Client: A histidine sits amid the helices and loops of the site on my target, a MarR family transcriptional regulator from Actinomycetota. I have a 77-residue minibinder for it.

Target: MKVSGSIRIDRCLTTVPKSTGTCLSVNADFPTRPLIGLLLRLLYQHYSQDIDAALREAGFDDIRPPHANVFPFVPAEGITVSRLAELARVRKQTMAEAVNDLERRGYVERRPNPNDRRSRLVFLTERGASIRPVTHAAAERVEQQWARLTSPQELEELRAALLRLLGELRAPSN

Starting binder: MEEDDEEVREALIEIEKLIALLRQMLMAGGADREEVRQTYEELERYLRFAKENGAPKIVIHDIEYQLQMVFVLLFQQ

Backbone model:
């Protein structure tokens, strides 16, 4: 006789006010275990939503989702749009549009490339650079909140497991 | 008090140099893993000093954000 496994969720998933607030029962409605990809997507949606709110509170209310691919990858010495697109893993046209929009909004600027006159380097303006510490502080607050919802130990165990998996994915097979 | 500020300022300058060096090594490809590790360890020592001696939180958060990018570059190797 096979025993069908069910994953119990220890907590109610009703923190979103849009719905009726009904707690979902794992035993009635869920498969035995949700795919990790779904869990990561749902967790990231919560994480990014809180960071976006912190940016709006800090006066950056015109930052949009495509812009998030730009700020992490622009170094102090500047970077070409082509290289920026490679680092962010997005298409060059998508990156060019995001950079153009951020330039119009005063978050980035372009300067001539001293090593290649046919290209220009993208830099963060002082306003653009100021987003970085706000984003990091917001991320730290989100993680502190998550540690309180579960425990600091459980959050660090999750971090360690994610790092181990990333390490294995990077390691060469042959 | 102004001596403490100068030491912190010097540490922050060294941190910026080390971040730039890390990015240069990792973006060029084929970086020596031990050299990267040693550079990161030196950076961490300066960062600890800056934190313990009153560097502004905004500056520390900016450095920590840039280190997230260094992690991404390292993973992409």

Consultant: That is the target's His136, which meets the binder's third helix, the source of most contacts. Every structure and binding effect here is computed, not measured.

Client: Does R23P/Y65R/L74F make the binder stick better?

Consultant: No, predicted binding is far worse, with no reliable pose. Binder Tyr65 lies against target Phe71, Pro72, Arg132, Thr135 and His136, so arginine there would bring like charge toward Arg132. Proline may also distort the first helix.

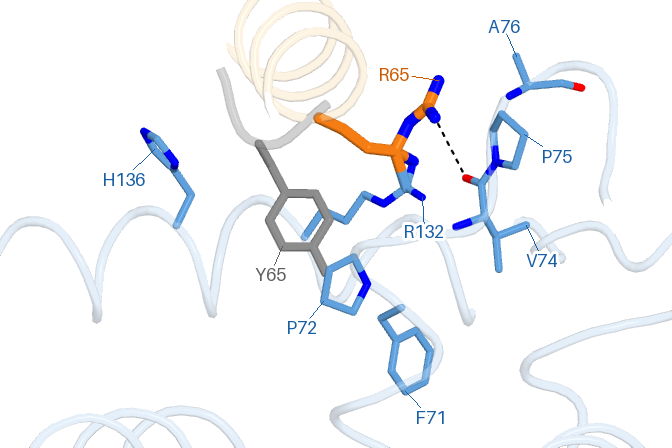
Y65R near target Phe71, Pro72, Arg132 and His136, with the old side chain gray, the new one orange and target residues blue. Throughout, dashed lines are the polar contacts of just the one model drawn; a bond that most other predictions lack is treated as absent in the text.

Client: Does E64R/Y65L/F71M/L73F make a better or worse binder?

Consultant: A far worse one in the prediction, which settles on no placement. Two rings go: binder Tyr65, and binder Phe71, which touches target Leu163 and Leu166. Flexible replacements may fill those spaces poorly.

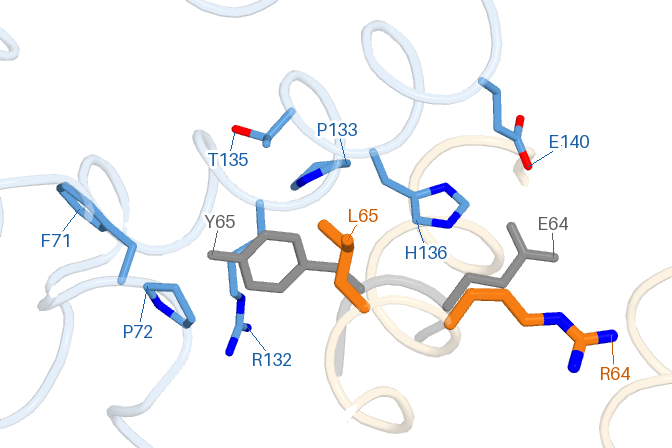
Y65L and E64R, overlaid on the earlier pose, near target Arg132, His136 and Glu140.

Client: Which way does binding move with I58N/E64Y/Q76R?

Consultant: Downward, as modelled. Binder Asn58 only grazes target Pro133, where isoleucine sat snugly. Tyr64 keeps the contact with target His136, while Arg76 keeps a hydrogen bond to the target's Leu87 backbone but approaches the like-charged Arg89. Binder Tyr65 and Gln66 also lose touch with His136 and Arg132, respectively.

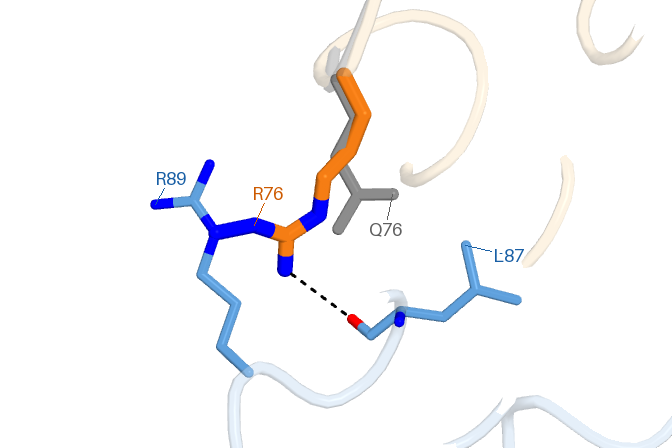
Q76R beside target Leu87 and Arg89.

Client: Weaker or stronger with R33G/E64D/Y65R?

Consultant: Much weaker by prediction, with no dependable pose. Glycine removes a positive charge near target Arg170 but may loosen the second helix, and Asp64 stays negative where target Glu140 lies. Losing the ring at binder position 65 is again a suspect.

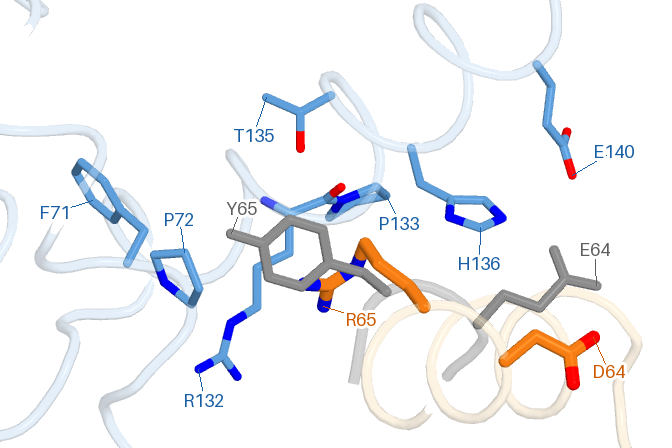
Y65R and E64D near target Arg132, His136 and Glu140.

Client: Does R23D/I58V/Y65F/M69E improve binding?

Consultant: No, computed binding falls sharply and the placement is uncertain. Binder Met69 rests on target Pro72 and Phe73, a nonpolar patch that probably resists glutamate. Binder Arg23, which touches target Pro75, also reverses charge, so no single edit can be blamed.

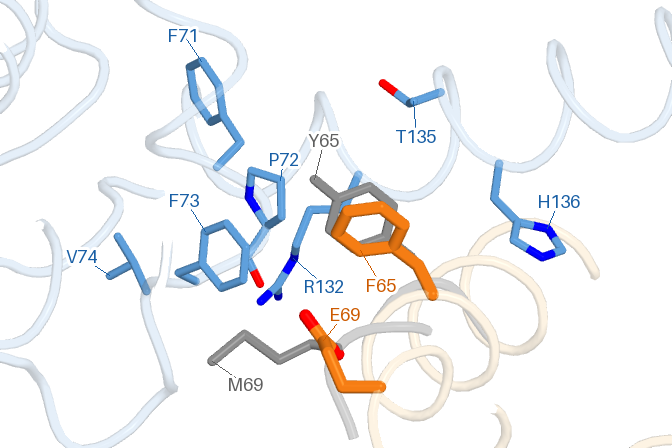
Y65F and M69E, overlaid on the earlier pose, near target Pro72, Phe73 and His136.

Client: Is the binder better or worse with M27I/E64K/V72M?

Consultant: Better, by prediction, so this becomes the running best. Binder Glu64 faced target Glu140, like against like; lysine forms a salt bridge there and still touches His136. Ile27 keeps the backbone hydrogen bond to target Arg83 but loses the packing, Met72 retains target Phe73, and binder His61 gains a hydrogen bond to His136. The charge reversal is a plausible cause, though not isolated.

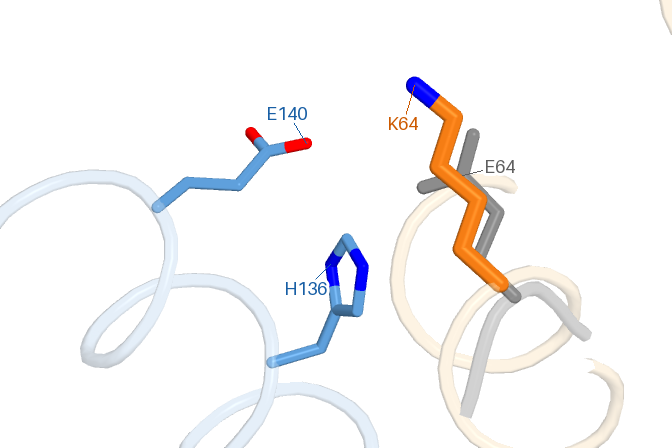
E64K beside target His136 and Glu140.

Client: From there, where does D62E/K64R/Q66K/M69F take binding?

Consultant: Steeply downward in the model, leaving no trustworthy pose. Binder Asp62 and Lys64 pair with target Arg132 and Glu140, and their replacements preserve charge but alter reach. Phenylalanine at 69 may also crowd target Pro72 and Phe73.

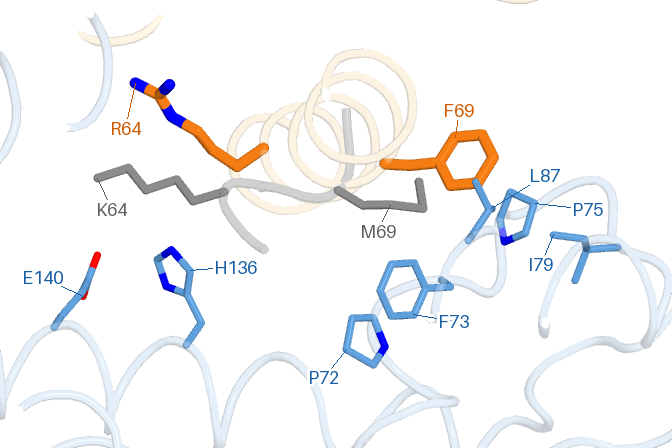
M69F and K64R near target Pro72, Phe73, His136 and Glu140.

Client: Weaker or stronger with R23K/H61N/Q76E?

Consultant: Predicted weaker. Binder Asn61 still touches target Pro133 and His136, but loses Ala137 and the hydrogen bond, while Lys23 lets go of target Pro75. Glu76 gains a salt bridge with target Arg89, apparently too little to compensate.

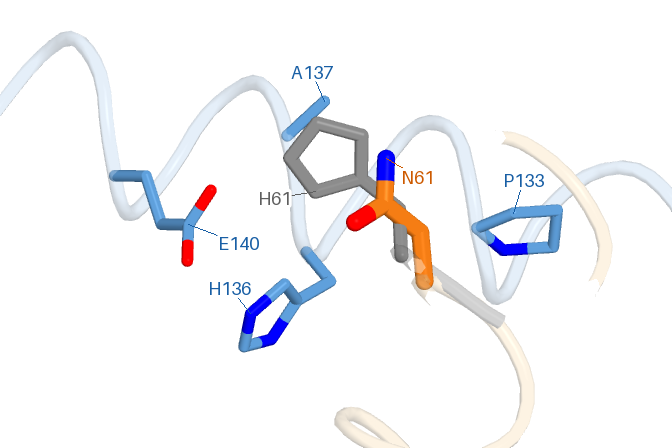
H61N beside target Pro133, His136 and Ala137.

Client: Does D62Y/Q66Y help it stick?

Consultant: No, it is expected to bind far worse, and no clear pose emerges. Both original residues contact target Arg132. The tyrosines remove the salt bridge partner and add bulk that may not fit.

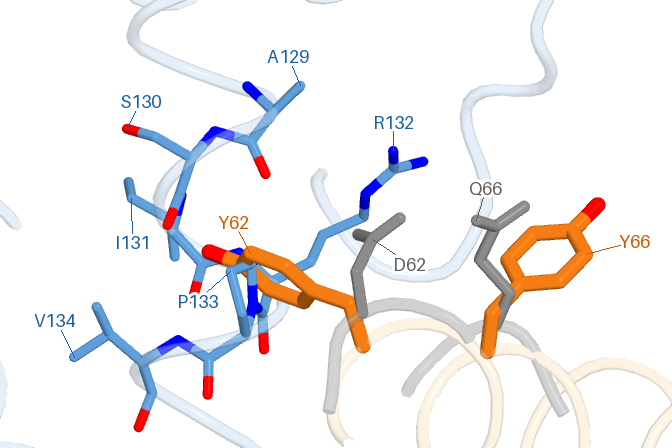
D62Y and Q66Y, overlaid on the earlier pose, near target Ala129, Arg132 and Pro133.

Client: Better or worse with D62W/L73M?

Consultant: Far worse, the prediction says, again without a credible placement. Binder Leu73 only skims target Leu87, so I suspect the tryptophan, which displaces the acid paired with target Arg132.

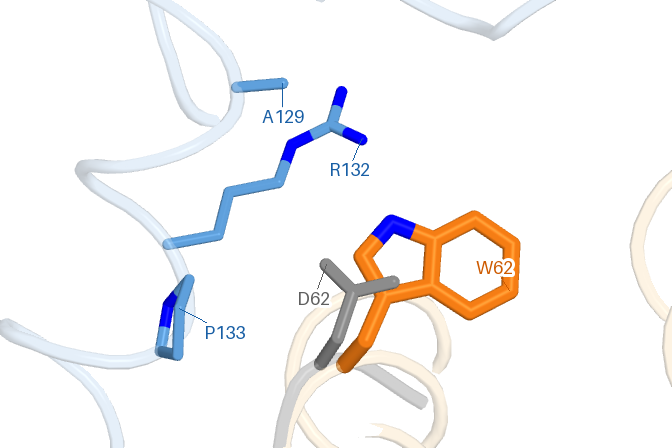
D62W beside target Ala129, Arg132 and Pro133.

Client: Which direction with I58V/Y65F/Q66R/L74Y?

Consultant: Upward, as computed, making this the running best. Binder Val58 holds target Pro133, and Phe65 keeps the tyrosine's contacts, suggesting the hydroxyl is dispensable. Tyr74 adds packing against target Arg170 to the backbone hydrogen bond. Arg66 touches target Arg132 despite their like charge, perhaps tolerated because binder Asp62 now nestles there too. Binder Phe75 takes over target Leu163 from binder Phe71.

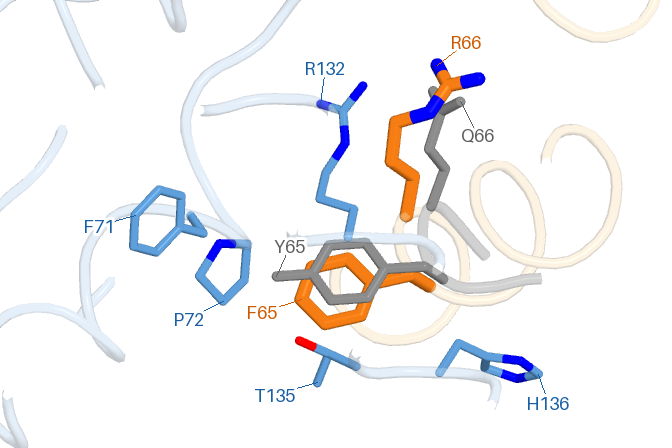
Y65F and Q66R near target Pro72, Arg132, Thr135 and His136.

Client: Weaker or stronger with K64L/Y74H/F75Y/Q76V?

Consultant: Much weaker in the model. Binder Leu64 cannot form the salt bridge with target Glu140, and His74 loses the packing against target Arg170. Tyr75 trades target Leu163 for Arg170, perhaps because its hydroxyl suits leucines poorly. Val76 touches target Arg89 without the earlier backbone hydrogen bond.

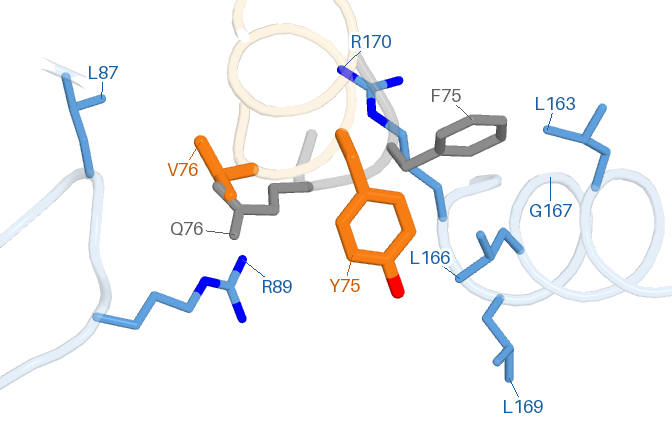
F75Y and Q76V near target Arg89, Leu163, Leu166 and Arg170.

Client: Does I27L/R33M/L73Q improve binding?

Consultant: No, predicted binding is far worse. None of the new residues keeps a lasting contact, whereas binder Ile27 and, faintly, Leu73 reached target Leu87, and Arg33 touched target Ala171. Binder Met69 also loses target Phe73, and Asp62 its packing against Arg132. Removing the like charge near target Arg170 brings no rescue.

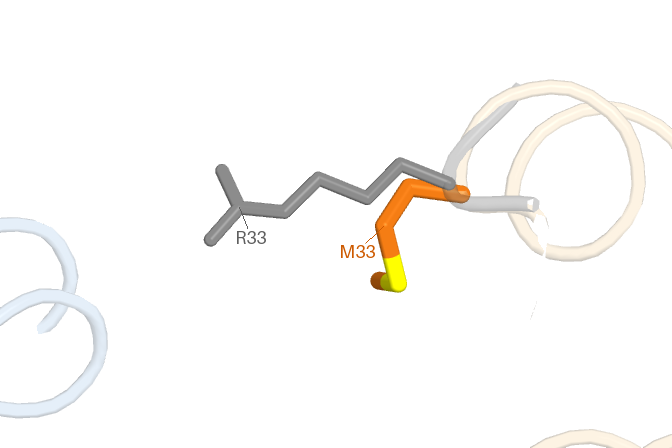
R33M, with the old binder laid onto the new pose and no target residue close enough to draw.

Client: Does H61L/M69G make a better or worse binder?

Consultant: A better one by prediction, and the new running best. Binder Leu61 covers target Pro133, His136 and Ala137 without histidine's hydrogen bond, suggesting nonpolar coverage suffices. Gly69 hardly reaches target Pro72 and Phe73, but binder Leu73 now meets that phenylalanine and Gln68 meets His136. Removing bulk may let the helix settle, though either edit could be responsible.

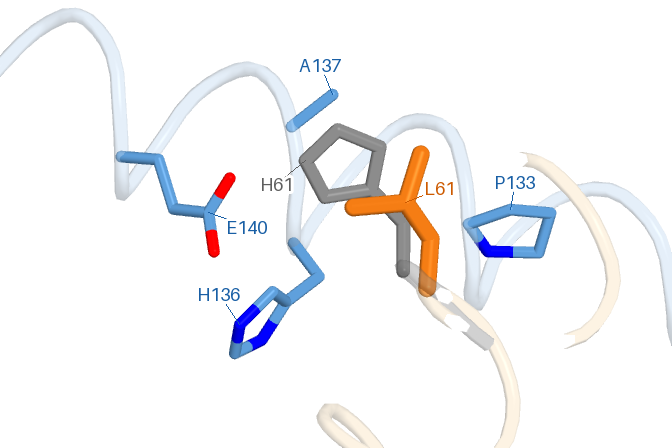
H61L beside target Pro133, His136 and Ala137.

Client: Which way does Q24R/A28P move binding?

Consultant: Nowhere; the prediction stays about flat, and these edits are not kept. Neither binder position has a consistent target contact before or after, which may explain why even proline is tolerated.

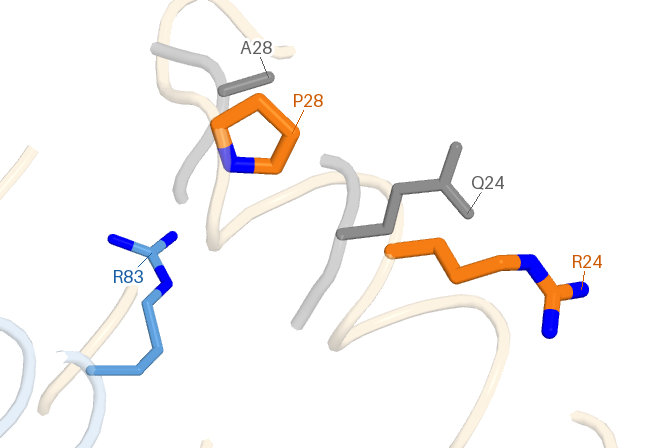
A28P and Q24R near target Arg83.

Client: Weaker or stronger with V58F/D62E/F65G/F75W?

Consultant: Far weaker, as modelled. Binder Gly65 only brushes target Arg132 and His136, giving up the ring's broad contact. Phe58 adds target Ser130, Glu62 keeps the salt bridge, and Trp75 adds target Gly167 and Arg170, so the gap at 65 seems the likeliest cause.

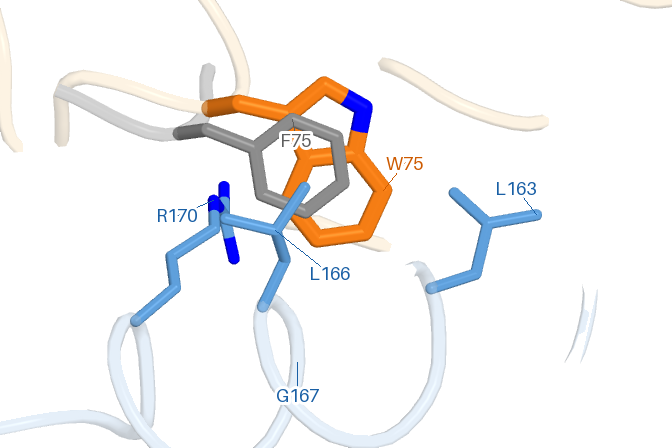
F75W beside target Leu163, Leu166, Gly167 and Arg170.

Client: Which design comes out best overall?

Consultant: The one carrying M27I/I58V/H61L/E64K/Y65F/Q66R/M69G/V72M/L74Y. It is predicted to bind far better than the start, with a confidently modelled interface.

Final binder: MEEDDEEVREALIEIEKLIALLRQMLIAGGADREEVRQTYEELERYLRFAKENGAPKVVILDIKFRLQGVFMLYFQQ

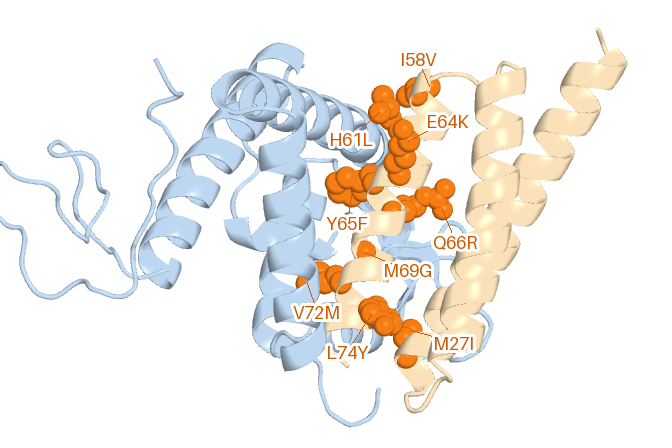
The final complex, target pale blue and binder pale orange, with side chains that differ from the start as orange spheres.

Client: What does this target want from a binder?

Consultant: The predictions favor a third helix with phenylalanine or tyrosine at 65, against target Phe71, Pro72, Arg132, Thr135 and His136. Around it, they favor aspartate at 62 for target Arg132, lysine at 64 for target Glu140, and valine at 58 and leucine at 61 over target Pro133. Farther along, the best design uses glycine at 69, Met72 and Leu73 against target Phe73, Tyr74 against target Arg170, and Phe75 against target Leu163 and Leu166. On the first helix, Ile27 reaches target Arg83 and Leu87.

They argue against losing the ring at 65, replacing Asp62, putting asparagine at 58 or 61, or placing an acid or a ring at 69. Every mutant combines edits, so these preferences remain inferences.